Nanobody variants against a conserved domain protein from Eubacteriales

The target, a conserved domain protein from Eubacteriales (possibly one domain of it): MYFSSEYADVQLWKGKSLLTWKKRATFDNYRAPATAALELIRQHGCDMVIDARNGFEDEKEDVEWGFAFLLPEMAKSGCRKVWFIMNEVNDIAEEMDMWTAEFLKYFEVGKVDDPEKIGD

The starting binder, a nanobody (VHH) of 121 residues: EVQLLESGGGEVQPGGSLRLSCAASGFTVSSYIMHWYRQAPGKQREWVSTIFRSGGTDYASSVKGRFTISRDNAKNTLYLQMSSLRAEDTAVYYCAKVHDWGEFYDDSLYWGQGTLVTVKP

Backbone model:
């Protein structure tokens, strides 16, 4: 475990930076796990997995930070593909459309309902 | 069945203009986020522009102010108006439809076959 908080876990998993959301986070509680995931990408030049089965509507300021800083820095650091793990039925579909469109500016994007569907 | 058919590519002088078209079938263009991508020889495919369901648009910094994405809902067609073309704009241009987020996929995009744009040196 590279980083762990009440809100999220971050670890190297199958050679990828895995960010697992546990509950709604804002500002520092959001940005700390996201930054830890970026740090693993910087260290390993790897792809990313976001486990959003406990995903939530983000604060506008955190979305703006993600768009302006996080995603460009991931792309510069060698990330080329991002996987989302999502339940088939969820209440954040519109939020995920917005994030998917932005991720697609930099990365290939995959979506699965089971982490085991992500290959090494 | 989703189909995307690009056209309008060709050879053009530096500073020239072209309009690319993407005729869509099997879905309504205005109901989906649509993209243009391009791929130069020996390079990775790169994002060029997006049109959102709302009609809002976004552009890569390398093309902002020179390229305009638009759509004609009556013709179910996506467009890319390109102007002030440069040698580095030489690429195969692709339109792409984002999957509905309710689907599971290894690649989030349906792709057209592409249309070649060549800007002469």
């Amino acid at each position: 475990m590279y980083f762990s908080s009440e809100y999220a876990d971050v670890q190297l998993w199958k050679g990828k930076s895995l960010l697992t959301w546990k509950k709604r986070a804002t500002f520092d509680n959001y940005r700390a796990p996201a930054t830890a995931a970026l740090e693993l990408i910087r260290q390993h030049g790897c792809d990313m997995v976001i486990d959003a089965r406990n995903g939530f509507e983000d604060e506008k300021e955190d979305v703006e930070w993600g768009f302006a800083f996080l995603l460009p820095e991931m792309a510069k650091s060698g990330c080329r593909k991002v996987w989302f793990i999502m339940n088939e039925v969820n209440d954040i579909a519109e939020e995920m459309d917005m994030w998917t469109a932005e991720f697609l500016k930099y990365f290939e994007v995959g979506k699965v309902d089971d982490p085991e569907k992500i290959g090494d | 069945e989703v189909q995307l058919l690009e056209s309008g590519g060709g050879e053009v002088q530096p500073g020239g203009s072209l309009r690319l078209s993407c005729a869509a079938s099997g879905f309504t263009v205005s109901s989906y986020i649509m993209h243009w991508y391009r791929q130069a020889p020996g390079k990775q495919r790169e994002w060029v522009s997006t049109i959102f369901r709302s009609g809002g648009t976004d552009y890569a910094s390398s093309v902002k102010g020179r390229f305009t994405i638009s759509r004609d809902n009556a013709k179910n067609t996506l467009y890319l108006q390109m102007s002030s073309l440069r040698a580095e704009d030489t690429a195969v241009y692709y339109c792409a439809k984002v999957h509905d987020w309710g689907e599971f996929y290894d690649d989030s995009l349906y792709w057209g076959q592409g249309t070649l744009v060549t800007v002469k040196p």

The site on the target includes a helix carrying Met96, Asp97, Thr100, Ala101, Glu102, Leu104 and Lys105. Beside it lie strand residues from Lys81 to Met86 and from Glu108 to Val112, with Asp113 and Lys117 just beyond. Residues are numbered sequentially along each chain, without an antibody numbering scheme. All structures and effects on binding here are computed, and none is measured.

Each trial modifies the running best and is compared with it. At first this is the starting design, which the model cannot place on the target with confidence.

Trial 1 puts glycine in place of Asp106 and tyrosine in place of Asp107, both in the binder's third complementarity-determining loop, CDR3. Neither aspartate has contacts that can be assigned. What the pair produces is weaker predicted binding. The variant has no reliable placement either, and the effects of the two substitutions, each removing a negative charge, cannot be separated.

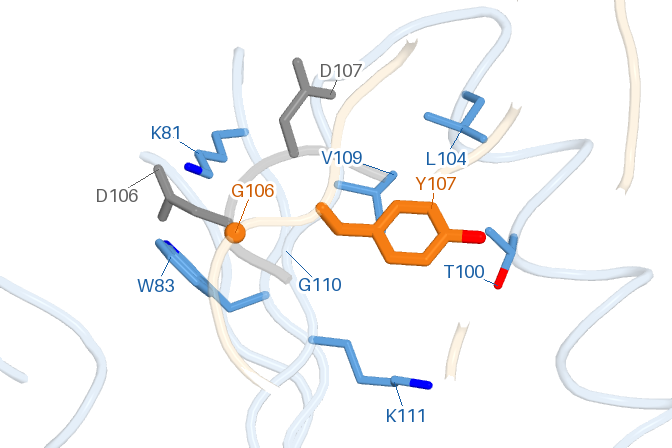
Glycine and tyrosine in place of binder Asp106 and Asp107, with old side chains in gray, new in orange, and target residues including Lys81, Trp83 and Val109 in blue. Only one of the repeated predictions is pictured each time, with dashes for its possible hydrogen bonds; the text counts only contacts that most of the models share.

Trial 2 puts glutamate in place of the binder's Phe104, exchanging a CDR3 aromatic ring with no known partners for an acid. From what the model says, this likely diminishes binding. The binder's position remains uncertain, so no contact explains the result.

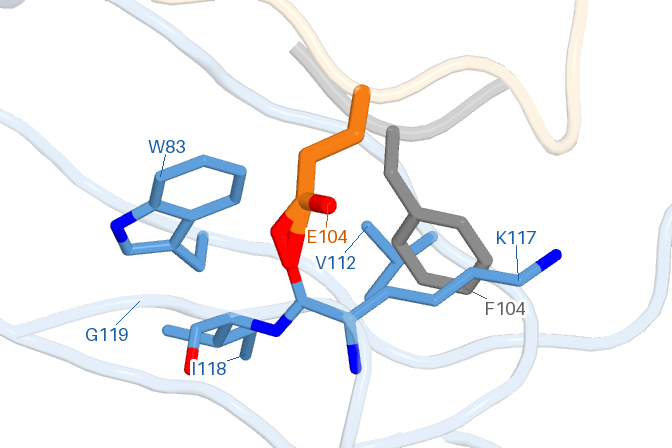
Glutamate in place of binder Phe104, with the old binder laid onto the new pose near target Trp83, Val112 and Lys117.

Trial 3 reverses a CDR3 charge with lysine in place of the binder's Asp106, whose contacts are undefined. Predicted binding to the target is diminished in this mutant. The acid may be useful here, but there is no trustworthy complex to show why.

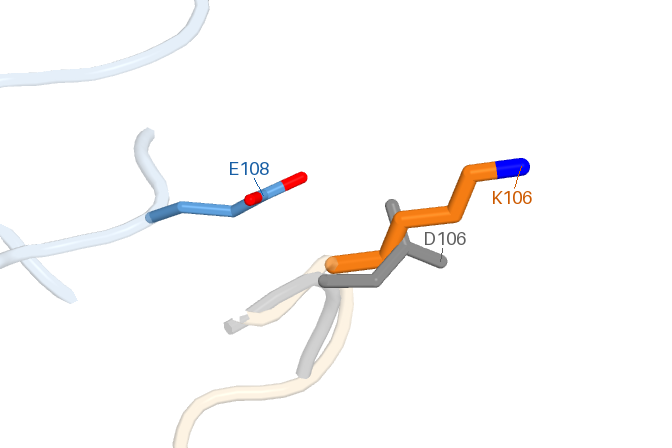
Lysine in place of binder Asp106, with the old binder laid onto the new pose near target Glu108.

Trial 4 puts alanine in place of the binder's Gly102, another CDR3 residue without assigned contacts. The prediction: a worse binder. Alanine adds a methyl group and restricts the backbone, but the model still finds no settled arrangement in which to judge either effect.

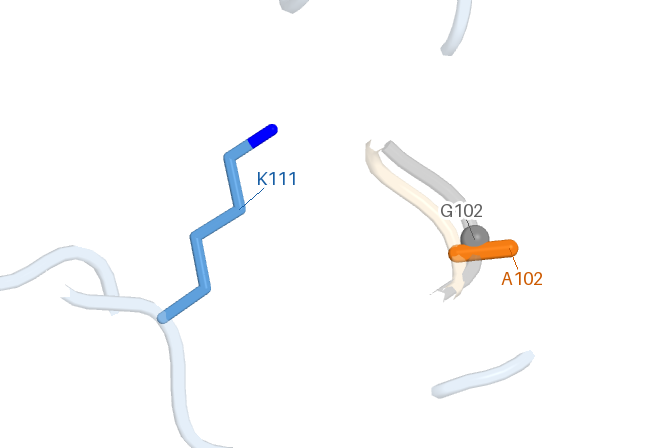
Alanine in place of binder Gly102, with target Lys111.

Trial 5 combines leucine in place of Phe104 with arginine in place of Ser108 in the binder's CDR3, where the original partners are unknown. The double mutant is expected to bind less avidly than the running best. It too lacks a dependable placement, and neither substitution can be blamed alone. The starting design stays the running best.

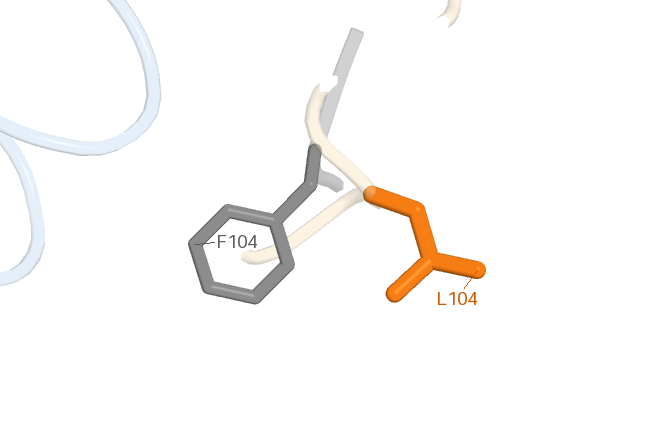
Leucine in place of binder Phe104, with the old binder laid onto the new pose and no target residue near enough to draw.

Trial 6 puts lysine in place of the binder's Gly102, giving a long, positive side chain to a position with no established contacts. What this produces is much tighter predicted binding, and the variant becomes the running best. The model now places the nanobody confidently, with CDR3 along the target strand bearing Val109. Yet Lys102 itself only grazes target Lys111, so its contacts do not explain the gain. Since alanine did not help, simply losing glycine's flexibility is an unlikely cause. Lysine's length or charge may favor a suitable loop shape.

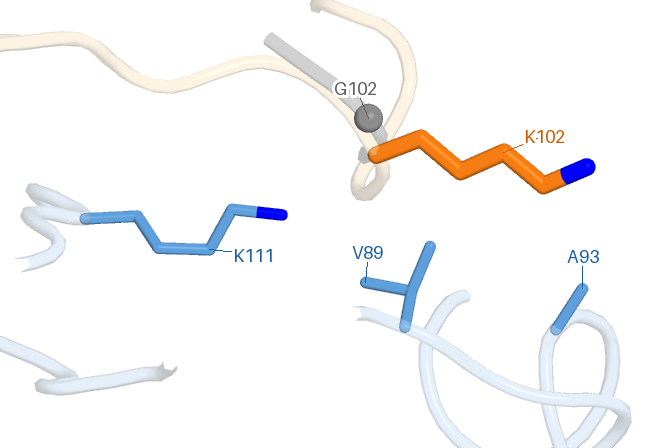
Lysine in place of binder Gly102, with target Val89, Ala93 and Lys111.

Trial 7 puts proline in place of the binder's Asp106, which in the running best rests against target Trp83 and hydrogen-bonds through its backbone to target Lys81. According to the model, this likely diminishes binding greatly. The complex is no longer well defined. Proline's ring may distort the backbone here, although the earlier losses with glycine and lysine suggest that the aspartate itself could also matter.

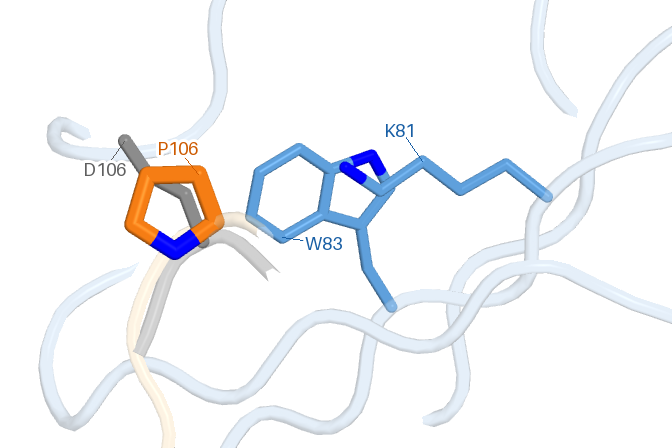
Proline in place of binder Asp106, with target Lys81 and Trp83.

Trial 8 puts glutamate in place of the binder's Lys102 and leucine in place of its Phe104. The lysine only brushes target Lys111, while the phenylalanine lies against target Lys111, Val112 and Asp113. In this mutant, modelled binding is sharply diminished. No reliable placement survives. The charge reversal, the loss of the ring or both could be responsible.

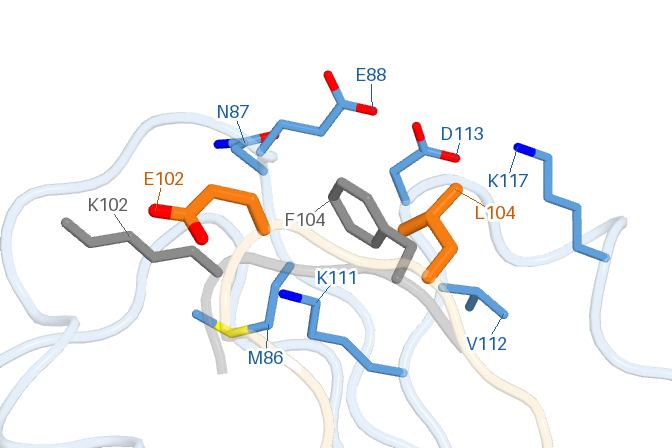
Glutamate and leucine in place of binder Lys102 and Phe104, with target residues including Glu88, Lys111, Val112 and Asp113.

Trial 9 puts leucine in place of the binder's Ser108. The serine touches target Val109, pairs with it backbone to backbone, and also hydrogen-bonds to its backbone through the side chain. The prediction for leucine: a better binder, carried forward with Lys102.

Leu108 keeps the backbone pairing and the packing against Val109 but gives up the hydroxyl's bond. Elsewhere, binder Trp101 trades packing against target Ala93 for Thr100, and binder Tyr105 loses its packing against target Gly110 and Lys111. A larger nonpolar side chain probably covers the valine well enough to outweigh these losses.

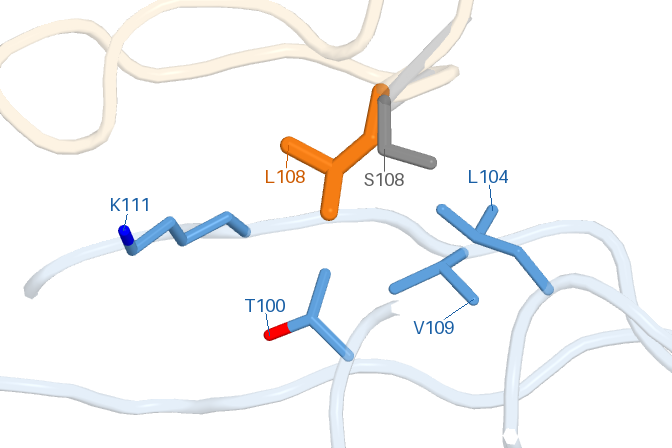
Leucine in place of binder Ser108, with target Thr100, Leu104, Val109 and Lys111.

Trial 10 puts glutamate in place of both Asp58 in the binder's CDR2 and Phe104 in its CDR3. Asp58 forms a salt bridge with target Lys105 while sitting near the like charge of target Glu102. Phe104 contacts target Lys111, Val112 and Asp113. By prediction, the double mutant should bind more avidly than the running best, and both substitutions are kept.

Glu58 has the same charged neighbors as the aspartate. Glu104 lies against target Val112 and Lys117, forms a salt bridge with that lysine, and hydrogen-bonds to the backbone of Asp113 despite their shared negative charge. Binder Ile33 also gains contact with target Thr100, binder Trp101 reaches target Val89, and the backbone of binder Glu103 bonds to target Lys111. The new salt bridge is a plausible contributor, as is the longer reach at position 58, but neither is isolated. Glu104 alone was unfavorable in the starting design, so any benefit appears to depend on the rest of the binder.

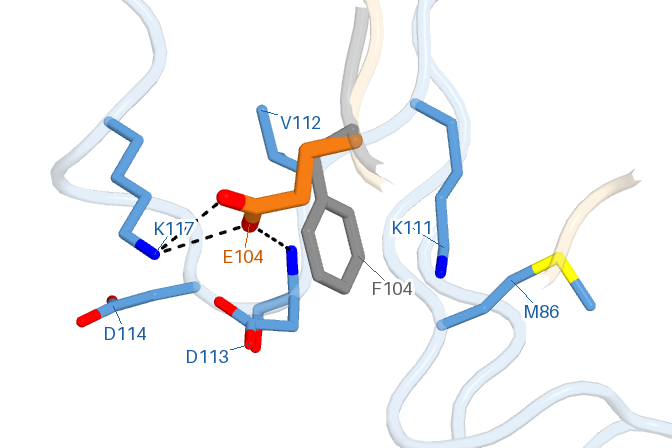
Glutamate in place of binder Phe104, with target residues including Lys111, Val112, Asp113 and Lys117.

Trial 11 puts tryptophan in place of the binder's Glu58, the acid paired with target Lys105 near target Glu102. What tryptophan produces is far weaker predicted binding. The model can no longer settle the nanobody on the target. Losing the salt bridge probably costs more than relief from Glu102 returns, and the bulky ring may fit poorly.

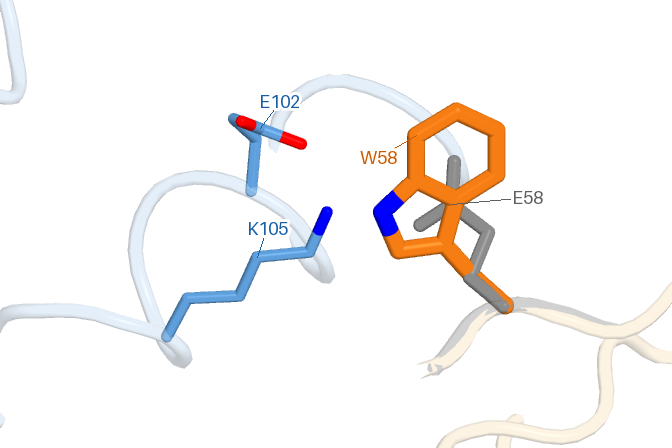
Tryptophan in place of binder Glu58, with the variant laid onto the earlier pose beside target Glu102 and Lys105.

Trial 12 puts tryptophan in place of the binder's Leu109, a CDR3 residue that sits against Leu104 on the target helix. From what the model says, this likely weakens binding a great deal. The variant's position is too uncertain to assign contacts. Both side chains are hydrophobic, so size or shape is the likelier problem.

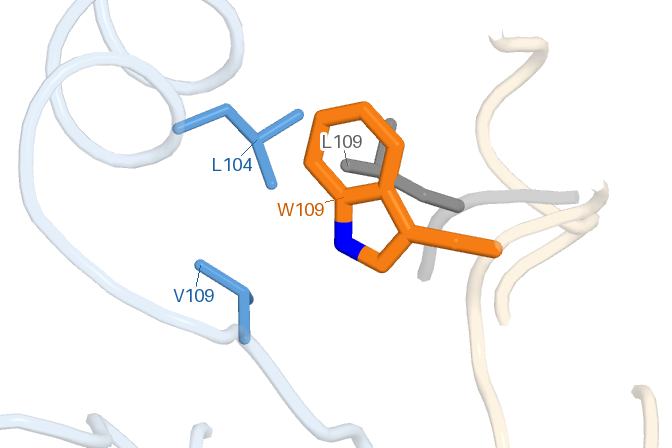
Tryptophan in place of binder Leu109, with the variant laid onto the earlier pose beside target Leu104 and Val109.

Trial 13 puts leucine in place of the binder's Glu58, the salt-bridge partner of target Lys105. The mutant's computed binding is greatly diminished, and no dependable complex emerges. Leucine is much closer to glutamate in size than tryptophan is, so the missing negative charge is the simplest explanation for both results.

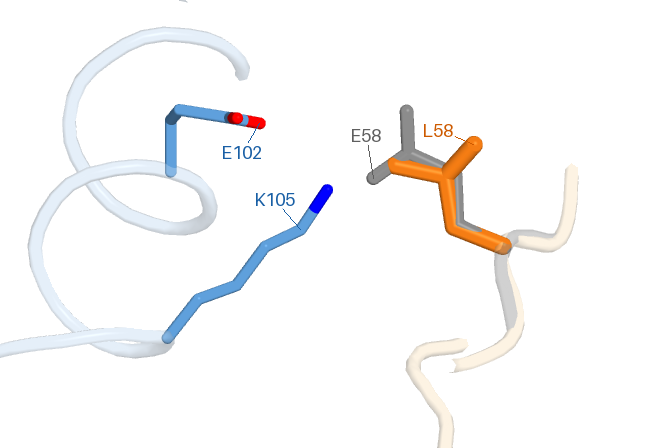
Leucine in place of binder Glu58, with the variant laid onto the earlier pose beside target Glu102 and Lys105.

Trial 14 puts tyrosine in place of the binder's Leu108, which touches target Val109 and shares a backbone hydrogen bond with it. The prediction: a much worse binder, without a secure placement. Serine and leucine both allow the backbone pairing, so the long, rigid ring may need more room than that pairing leaves.

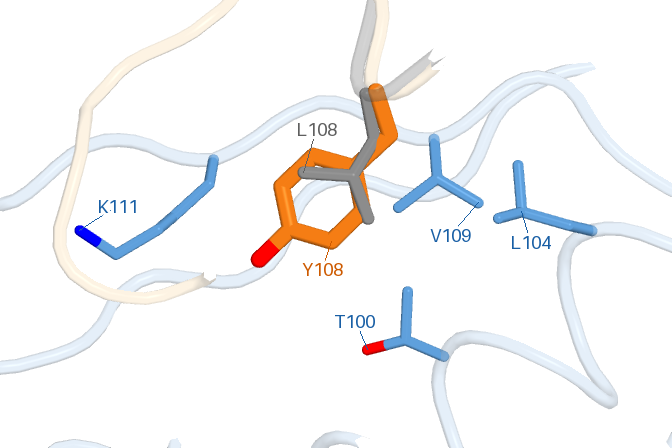
Tyrosine in place of binder Leu108, with target Thr100, Leu104, Val109 and Lys111.

Trial 15 puts tyrosine in place of Trp101 in the binder's CDR3. The tryptophan nestles among target Phe84, Met86, Val89, Met96, Thr100 and Lys111, hydrogen-bonding to Thr100 and, through its backbone, to Lys111. This mutant is expected to bind far less avidly than the running best.

Tyr101 keeps the packing against Met96 and Thr100 and the backbone bond, but loses the other packing and hydrogen-bonds to target Asp97 instead of Thr100. The binder shifts, so that its Ile33 no longer lies against Thr100, nor its Phe52 against Asp97. The smaller, more polar ring probably cannot fill the largely hydrophobic space that the indole occupies.

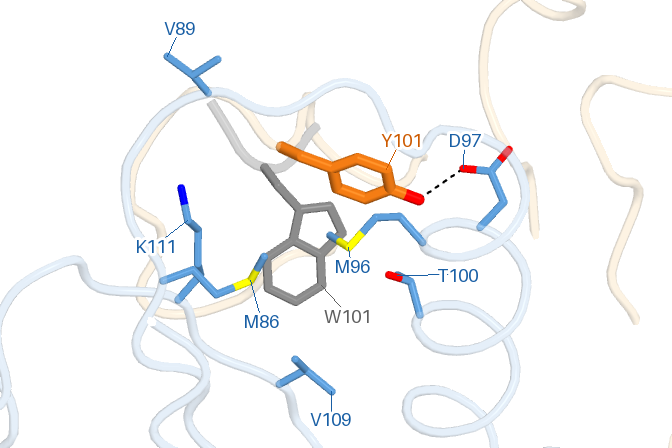
Tyrosine in place of binder Trp101, with target residues including Met86, Val89, Met96, Asp97, Thr100 and Lys111.

The best design overall is that of trial 10, with glutamate in place of Asp58, lysine in place of Gly102, glutamate in place of Phe104 and leucine in place of Ser108. It has a confidently modelled interface and is predicted to bind far better than the start.

Its sequence: EVQLLESGGGEVQPGGSLRLSCAASGFTVSSYIMHWYRQAPGKQREWVSTIFRSGGTEYASSVKGRFTISRDNAKNTLYLQMSSLRAEDTAVYYCAKVHDWKEEYDDLLYWGQGTLVTVKP

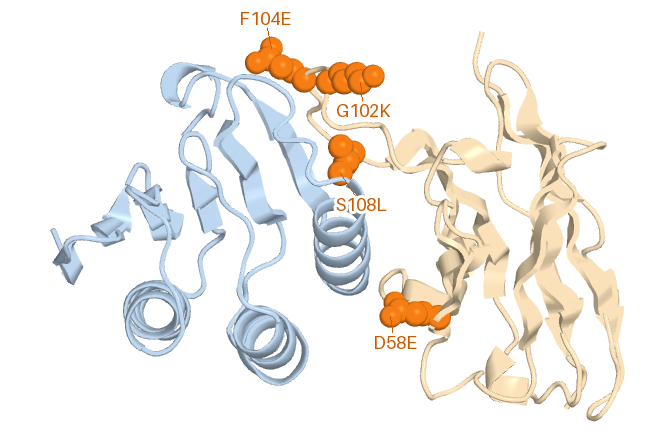
The whole final complex, with the target in pale blue, the binder in pale orange and the side chains that differ from the start as orange spheres.

Against this target, the predictions favor a CDR3 that pairs with the target strand, joining the backbones of binder Tyr105 and Leu108 to those of target Lys111 and Val109, respectively. Within that loop they favor tryptophan at 101 for broad hydrophobic contact, leucines at 108 and 109 against target Val109 and Leu104, and aspartate at 106 beside target Lys81 and Trp83. Lysine is strongly preferred at binder position 102, for reasons its contacts do not reveal.

They also favor an acid at binder position 58 facing target Lys105 and, together with Glu58, a glutamate at 104 facing target Lys117. The target helix makes further contacts that no trial tests directly: binder Arg53 forms a salt bridge with its Asp97, binder Tyr37 bonds to its backbone, and binder Ile33, His35, Trp47, Phe52 and Val98 rest along it. In the binder, the predictions argue against a hydrophobic residue at 58, a smaller ring at 101, replacing the aspartate at 106, and bulky aromatics at 108 or 109.